Mutating a Minibinder Against IS2 OrfA

The starting design is a 72-residue minibinder whose two helices lie along a long helix of its target, IS2 OrfA of the IS3 family.

Starting design: MSRRGRYRLGARFKAGIRDIKTLRRDARQIYRSLEASGGHPFAMGVVDATIAQASRAIRAAERFVRESEAAL

Target: MIDVLGPEKRRRRTTQEKIAIVQQSFEPGMTVSLVARQHGVAASQLFLWRKQYQEGSLTAVAAGEQVVPASELAAAMKQIKELQRLLGKKTMENELLKEAVEYGRAKK

This is the structural model for those sequences.
Amino acid sequence: MIDVLGPEKRRRRTTQEKIAIVQQSFEPGMTVSLVARQHGVAASQLFLWRKQYQEGSLTAVAAGEQVVPASELAAAMKQIKELQRLLGKKTMENELLKEAVEYGRAKK
Amino acid sequence: MSRRGRYRLGARFKAGIRDIKTLRRDARQIYRSLEASGGHPFAMGVVDATIAQASRAIRAAERFVRESEAAL
């Protein structure tokens, strides 16, 4: 799992993200408890997604309960989001600088 | 591009590497804080992915610097 908090649009998991988590839970050596812990979802929630996936009904978007800021976790998640935004910005700026250096050298 | 312009561009690129390293350090601090708070596997996994992304960017950027300076 890479960056669940970095979707540019909204704060909820997309259906594709839910499906990816479910598919991981079916891999050899994986359990619902382990995968749920890895992704920060309740085991009961992942079990429901697995059932919906097997029935073909996961395309229906379940309302997310995951945005409940009330703890140190919520504060840490906010910091992670800001760091991810800054990392993307700084990485992009460096790629542009790299292209400028490469362009200047190629102009010979 | 002037010699001064090339120097400034190189310096800005290296400063960008340092900025990304600072962000990686901050991410590692958040990881330790989550760990100390009883462990939050999902959040810690997200931070780990962020650290890995920063590390890949740093490695690629440092390689570019080495290759550019090897043309001494």

Binder L34 and H40 sit at one end of the site, on target A76 and L73, while binder L9 and F64 meet target V101 near the other. All structures and outcomes here are model predictions, not experimental results. Each mutant is built from and compared with the reference, the best design so far, initially the starting design.

1. Problem: Is this binder improved by I30L/A49V? Solution: It appears not; predicted binding hardly changes. L30 rests on target Q79 and I80 just as isoleucine does, suggesting that either shape fits. V49 adds a contact with target G56, without evident benefit.

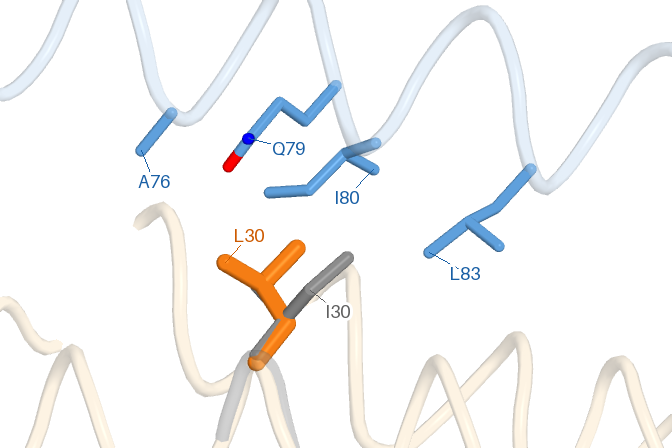
I30L is shown with the old side chain in gray, the new one in orange, and target A76, Q79, I80 and L83 in blue. Throughout, dashed lines are the polar contacts of just the one model drawn; a bond that most other predictions lack is treated as absent in the text.

2. Problem: How does A27R/F42I change affinity for the target? Solution: The prediction is a steep fall. In the reference, A27 grazes target L83 and F42 has no steady partner. The mutant cannot be placed reliably, so it is only an inference that charged arginine suits the nonpolar L83 poorly.

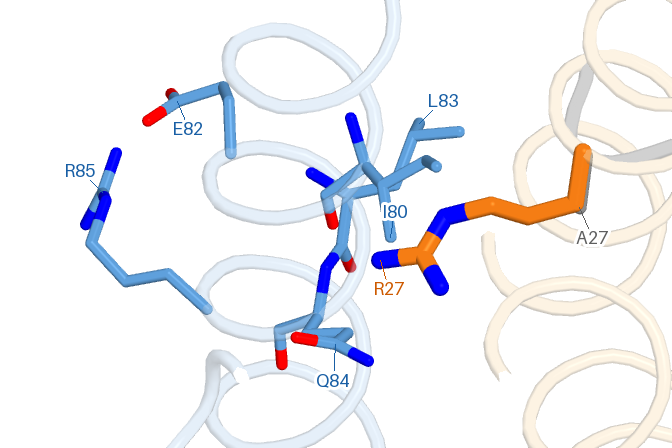
A27R is overlaid on the reference pose near target I80, L83 and Q84.

3. Problem: Could I20L/A57I boost the binder's hold on the target? Solution: No, it is expected to reduce binding. Beforehand, I20 leans on target K90 and A57 just reaches target T91. The new side chains may fit this stretch badly, but the mutant's position is too uncertain to tell.

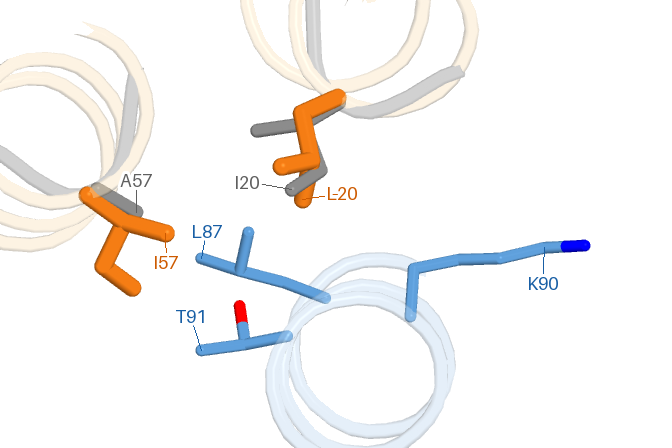
I20L and A57I are overlaid on the reference pose near target L87, K90 and T91.

4. Problem: How does L34A/F42I look for binding? Solution: Poor; modelled binding deteriorates. L34 covers target A76 in the reference, whereas F42 makes no lasting contact. Alanine may be too short to supply that cover, though no dependable pose emerges and neither mutation is tested alone.

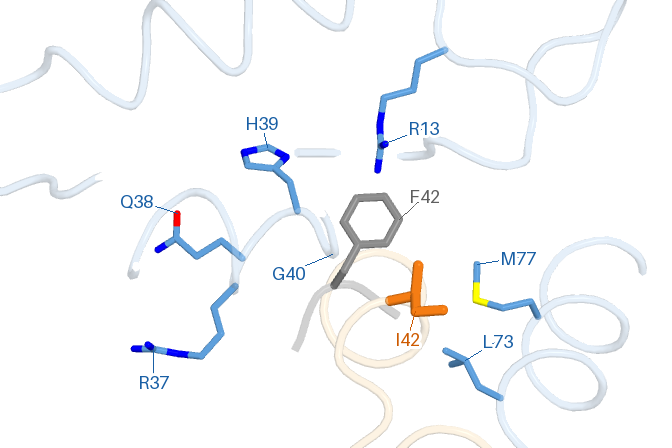
F42I is overlaid on the reference pose, with target residues including L73 and M77.

5. Problem: True or false: G16H/V46I would boost the binder's affinity. Solution: False; computed affinity goes down. G16 originally skims target N94, and V46 skims target I80 and Q84. Both replacements add bulk and might crowd the interface, but the mutant's contacts remain unresolved.

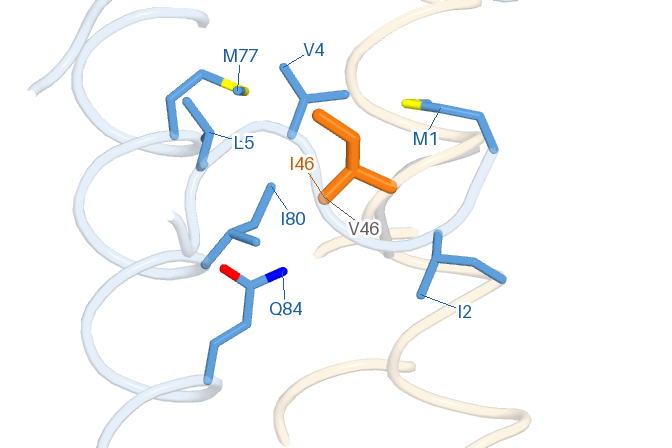
V46I is overlaid on the reference pose, with target residues including M77, I80 and Q84.

6. Problem: Is L23V/A61D harmful or helpful? Solution: Very helpful, by prediction. The binder shifts, and V23 settles on target L83, whereas L23 lies on L86 and L87. Unlike the unengaged A61, D61 hydrogen-bonds to target N94, although it also approaches the like-charged E95. The new bond, the new seating or both may explain the gain. This mutant becomes the reference.

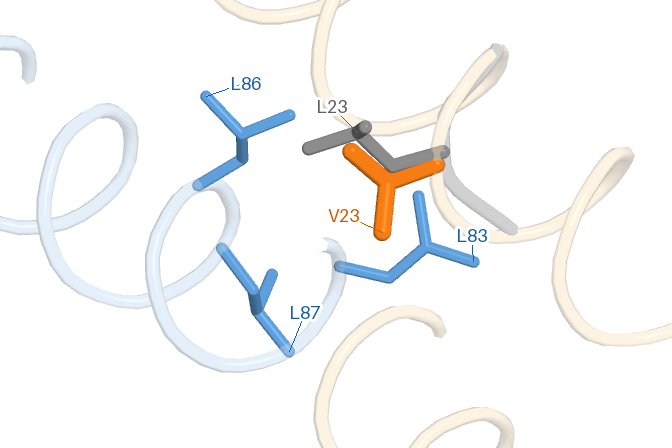
L23V is shown with target L83, L86 and L87.

7. Problem: Is this binder improved by G10L/A27L? Solution: It appears so; predicted binding strengthens. L27 presses on target L83, which alanine only brushes, plausibly burying more nonpolar surface. G10 grazes target V101, but L10 finds no steady partner, and binder V46 and T50 lose their packing against target I80. Both mutations enter the reference.

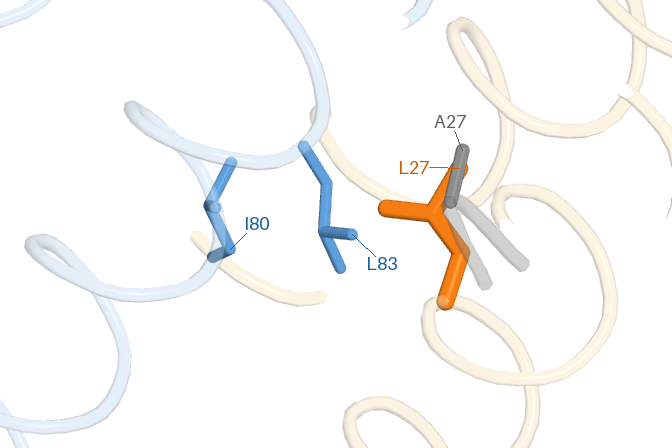
A27L is shown with target I80 and L83.

8. Problem: How does I20N/F42Q change affinity for the target? Solution: It is predicted to lower it sharply. N20 keeps target L87 but loses K90. F42, by now against target Q16 and Q66, gives way to a glutamine that scarcely reaches Q16. Lost hydrophobic packing probably outweighs a new salt bridge from binder D61 to target K98.

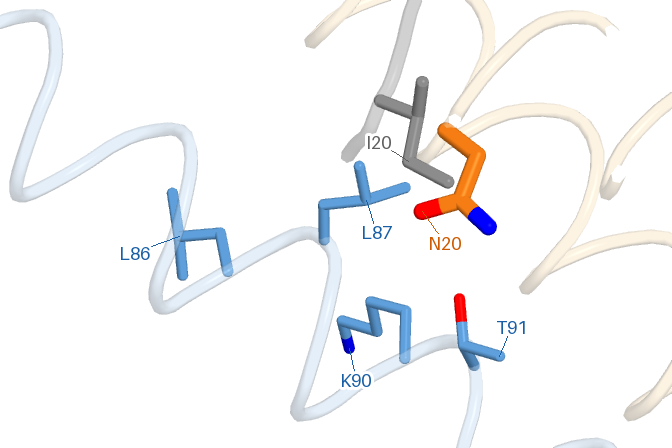
I20N is shown with target L86, L87, K90 and T91.

9. Problem: Could V23K/V46L boost binding? Solution: No, a large reduction is expected. In the reference, V23 sits on target L83, and V46 lightly touches target Q16, I80 and Q84. Burying lysine's charge among leucines could be costly, but without a trustworthy pose this remains conjecture.

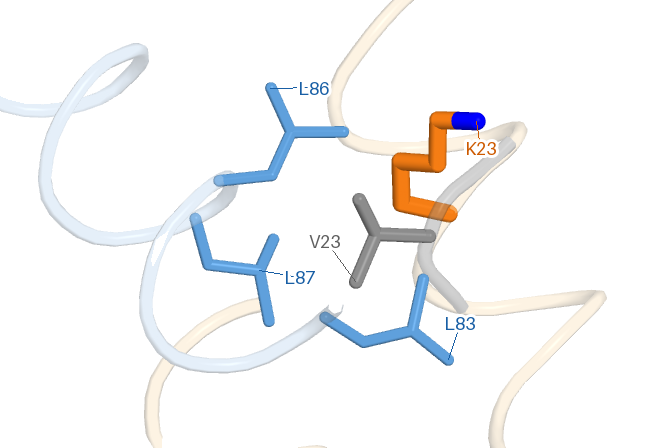
V23K is shown with target L83, L86 and L87.

10. Problem: How does L9D/V23F look for binding? Solution: Poor; computed binding weakens. L9 nestles against target A100 and V101, which D9 merely skims. F23 reaches beyond valine's partner, target L83, to L86, L87 and K90, and binder R6 gains target G104. A charge beside a nonpolar patch may cost more than these contacts return, or the ring may be too bulky.

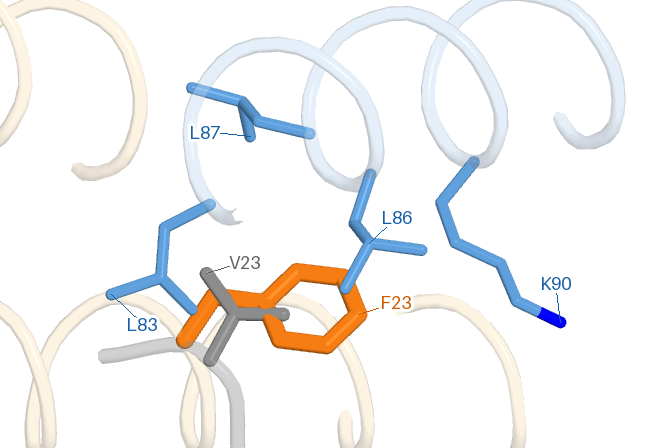
V23F is shown with target L83, L86, L87 and K90.

11. Problem: True or false: L34W/F64M would boost the binder's affinity. Solution: False; predicted affinity drops steeply. W34 keeps target A76 and adds I80, while M64 retains phenylalanine's partners, target K98, V101 and E102. Binder V23 gains target L86 and L87, but binder I20 and Q53 both release L87. Tryptophan's bulk may unseat the middle of the interface, and losing the ring at 64 may also matter.

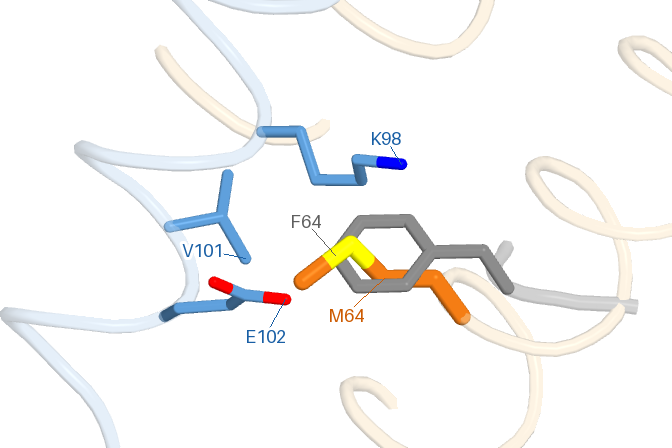
F64M is shown with target K98, V101 and E102.

12. Problem: Is I20E/R56H harmful or helpful? Solution: Very harmful, as modelled. E20 trades isoleucine's packing against target L87 and K90 for a hydrogen bond to T91. H56 loses arginine's contact and salt bridge with target E27. The hydrogen bond seems poor compensation for these losses.

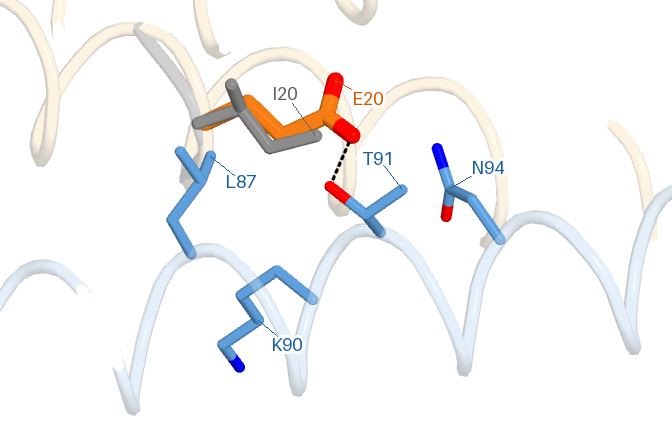
I20E is shown with target L87, K90, T91 and N94.

13. Problem: Is this binder improved by D26V/I30Y? Solution: It appears not; predicted binding worsens. V26 stays on target L83, and Y30 adds target A76 to Q79 and I80. Elsewhere, binder V23 slides from target L83 to L86 and L87, binder F42 gains target M77, and binder I20 and H40 lose target L87 and L73, respectively. Accommodating tyrosine may disturb the wider fit.

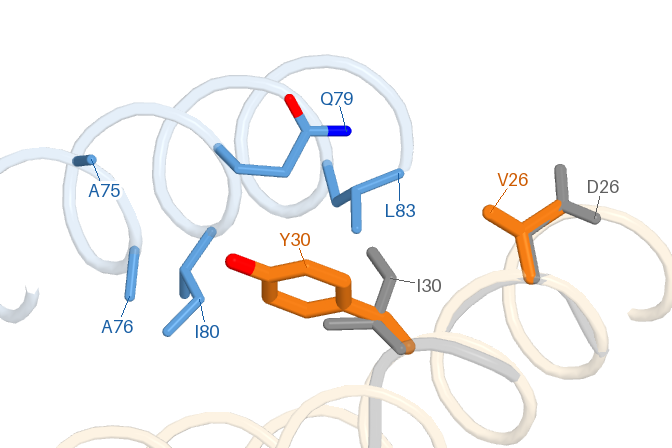
I30Y and D26V are shown with target A76, Q79, I80 and L83.

14. Problem: How does R6I/F13I change affinity for the target? Solution: It is expected to raise it. I6 lies against target R105, whereas R6 has no steady contact and may be repelled. I13 gives up phenylalanine's packing against target N94 but keeps the backbone hydrogen bond to it, along with contacts to L97 and K98. Binder L10 now meets target V101, and binder D61 forms a salt bridge with target K98, suggesting a snugger fit. This mutant becomes the reference.

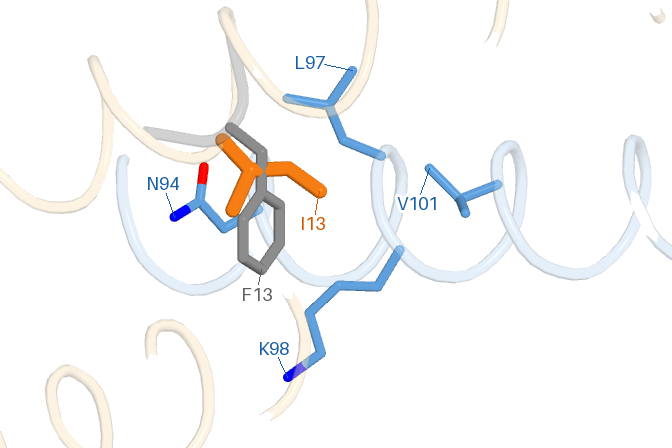
F13I is shown with target N94, L97, K98 and V101.

15. Problem: Could D19V/D48R boost binding? Solution: No, computed binding stays about level. V19 loses aspartate's salt bridge to target K90 but still touches that residue and adds L86, perhaps an even trade. Position 48 has no steady target contact before or after.

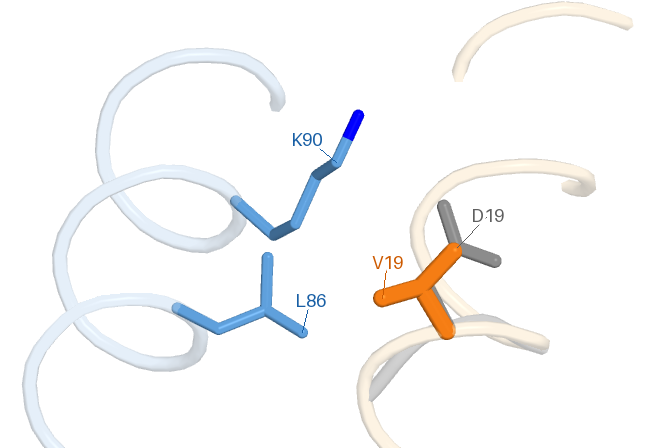
D19V is shown with target L86 and K90.

16. Problem: How does F42I/F64Y look for binding? Solution: Unremarkable, with predicted binding essentially unchanged. I42 loses the contacts F42 now makes with target Y53 and T59. Y64 preserves the ring's packing and adds hydrogen bonds to target E102 and the K98 backbone, while the backbones of binder M1 and target G104 also hydrogen-bond. Gains and losses may cancel.

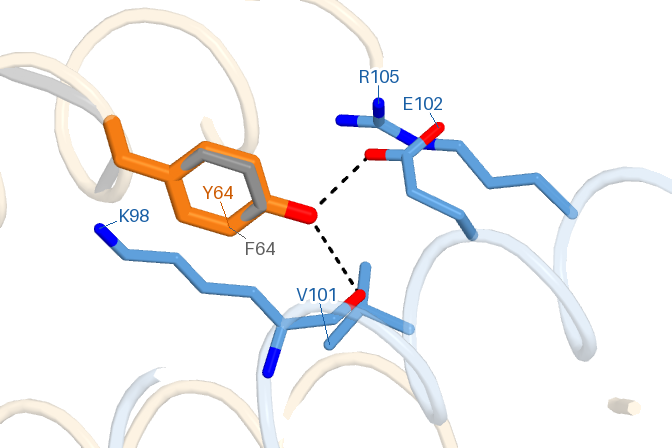
F64Y is shown with target K98, V101, E102 and R105.

The best design overall is mutant 14, which carries R6I/G10L/F13I/L23V/A27L/A61D. It has a confidently modelled interface and is predicted to bind far better than the start.

Final design: MSRRGIYRLLARIKAGIRDIKTVRRDLRQIYRSLEASGGHPFAMGVVDATIAQASRAIRADERFVRESEAAL

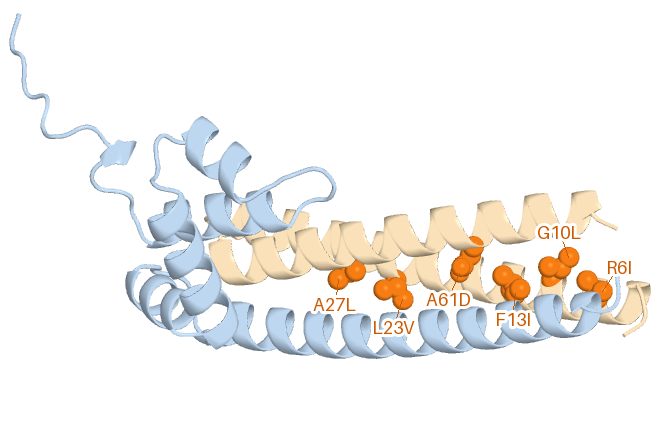
The final complex shows the target in pale blue, the binder in pale orange, and side chains that differ from the start as orange spheres.

The predictions favor a mostly aliphatic stripe along the target's long helix, although paired mutations leave individual contributions uncertain. Binder I6, L9, L10 and I13 cover the target from L97 to R105. Binder I20 holds target L87 and K90, a compact V23 and a longer L27 share target L83, and I30 and L34 cover target A76, Q79 and I80.

On the binder's second helix, the predictions favor aspartate at 61, pairing with target N94 and K98, and an aromatic ring at 64 over target K98, V101 and E102. They disfavor mutants with charged or polar side chains at binder positions 9, 20, 23 or 27, large rings at 23, 30 or 34, alanine at 34, or added bulk at 16, 46 or 57. Extra contacts alone do not ensure better predicted binding, especially when existing packing is displaced.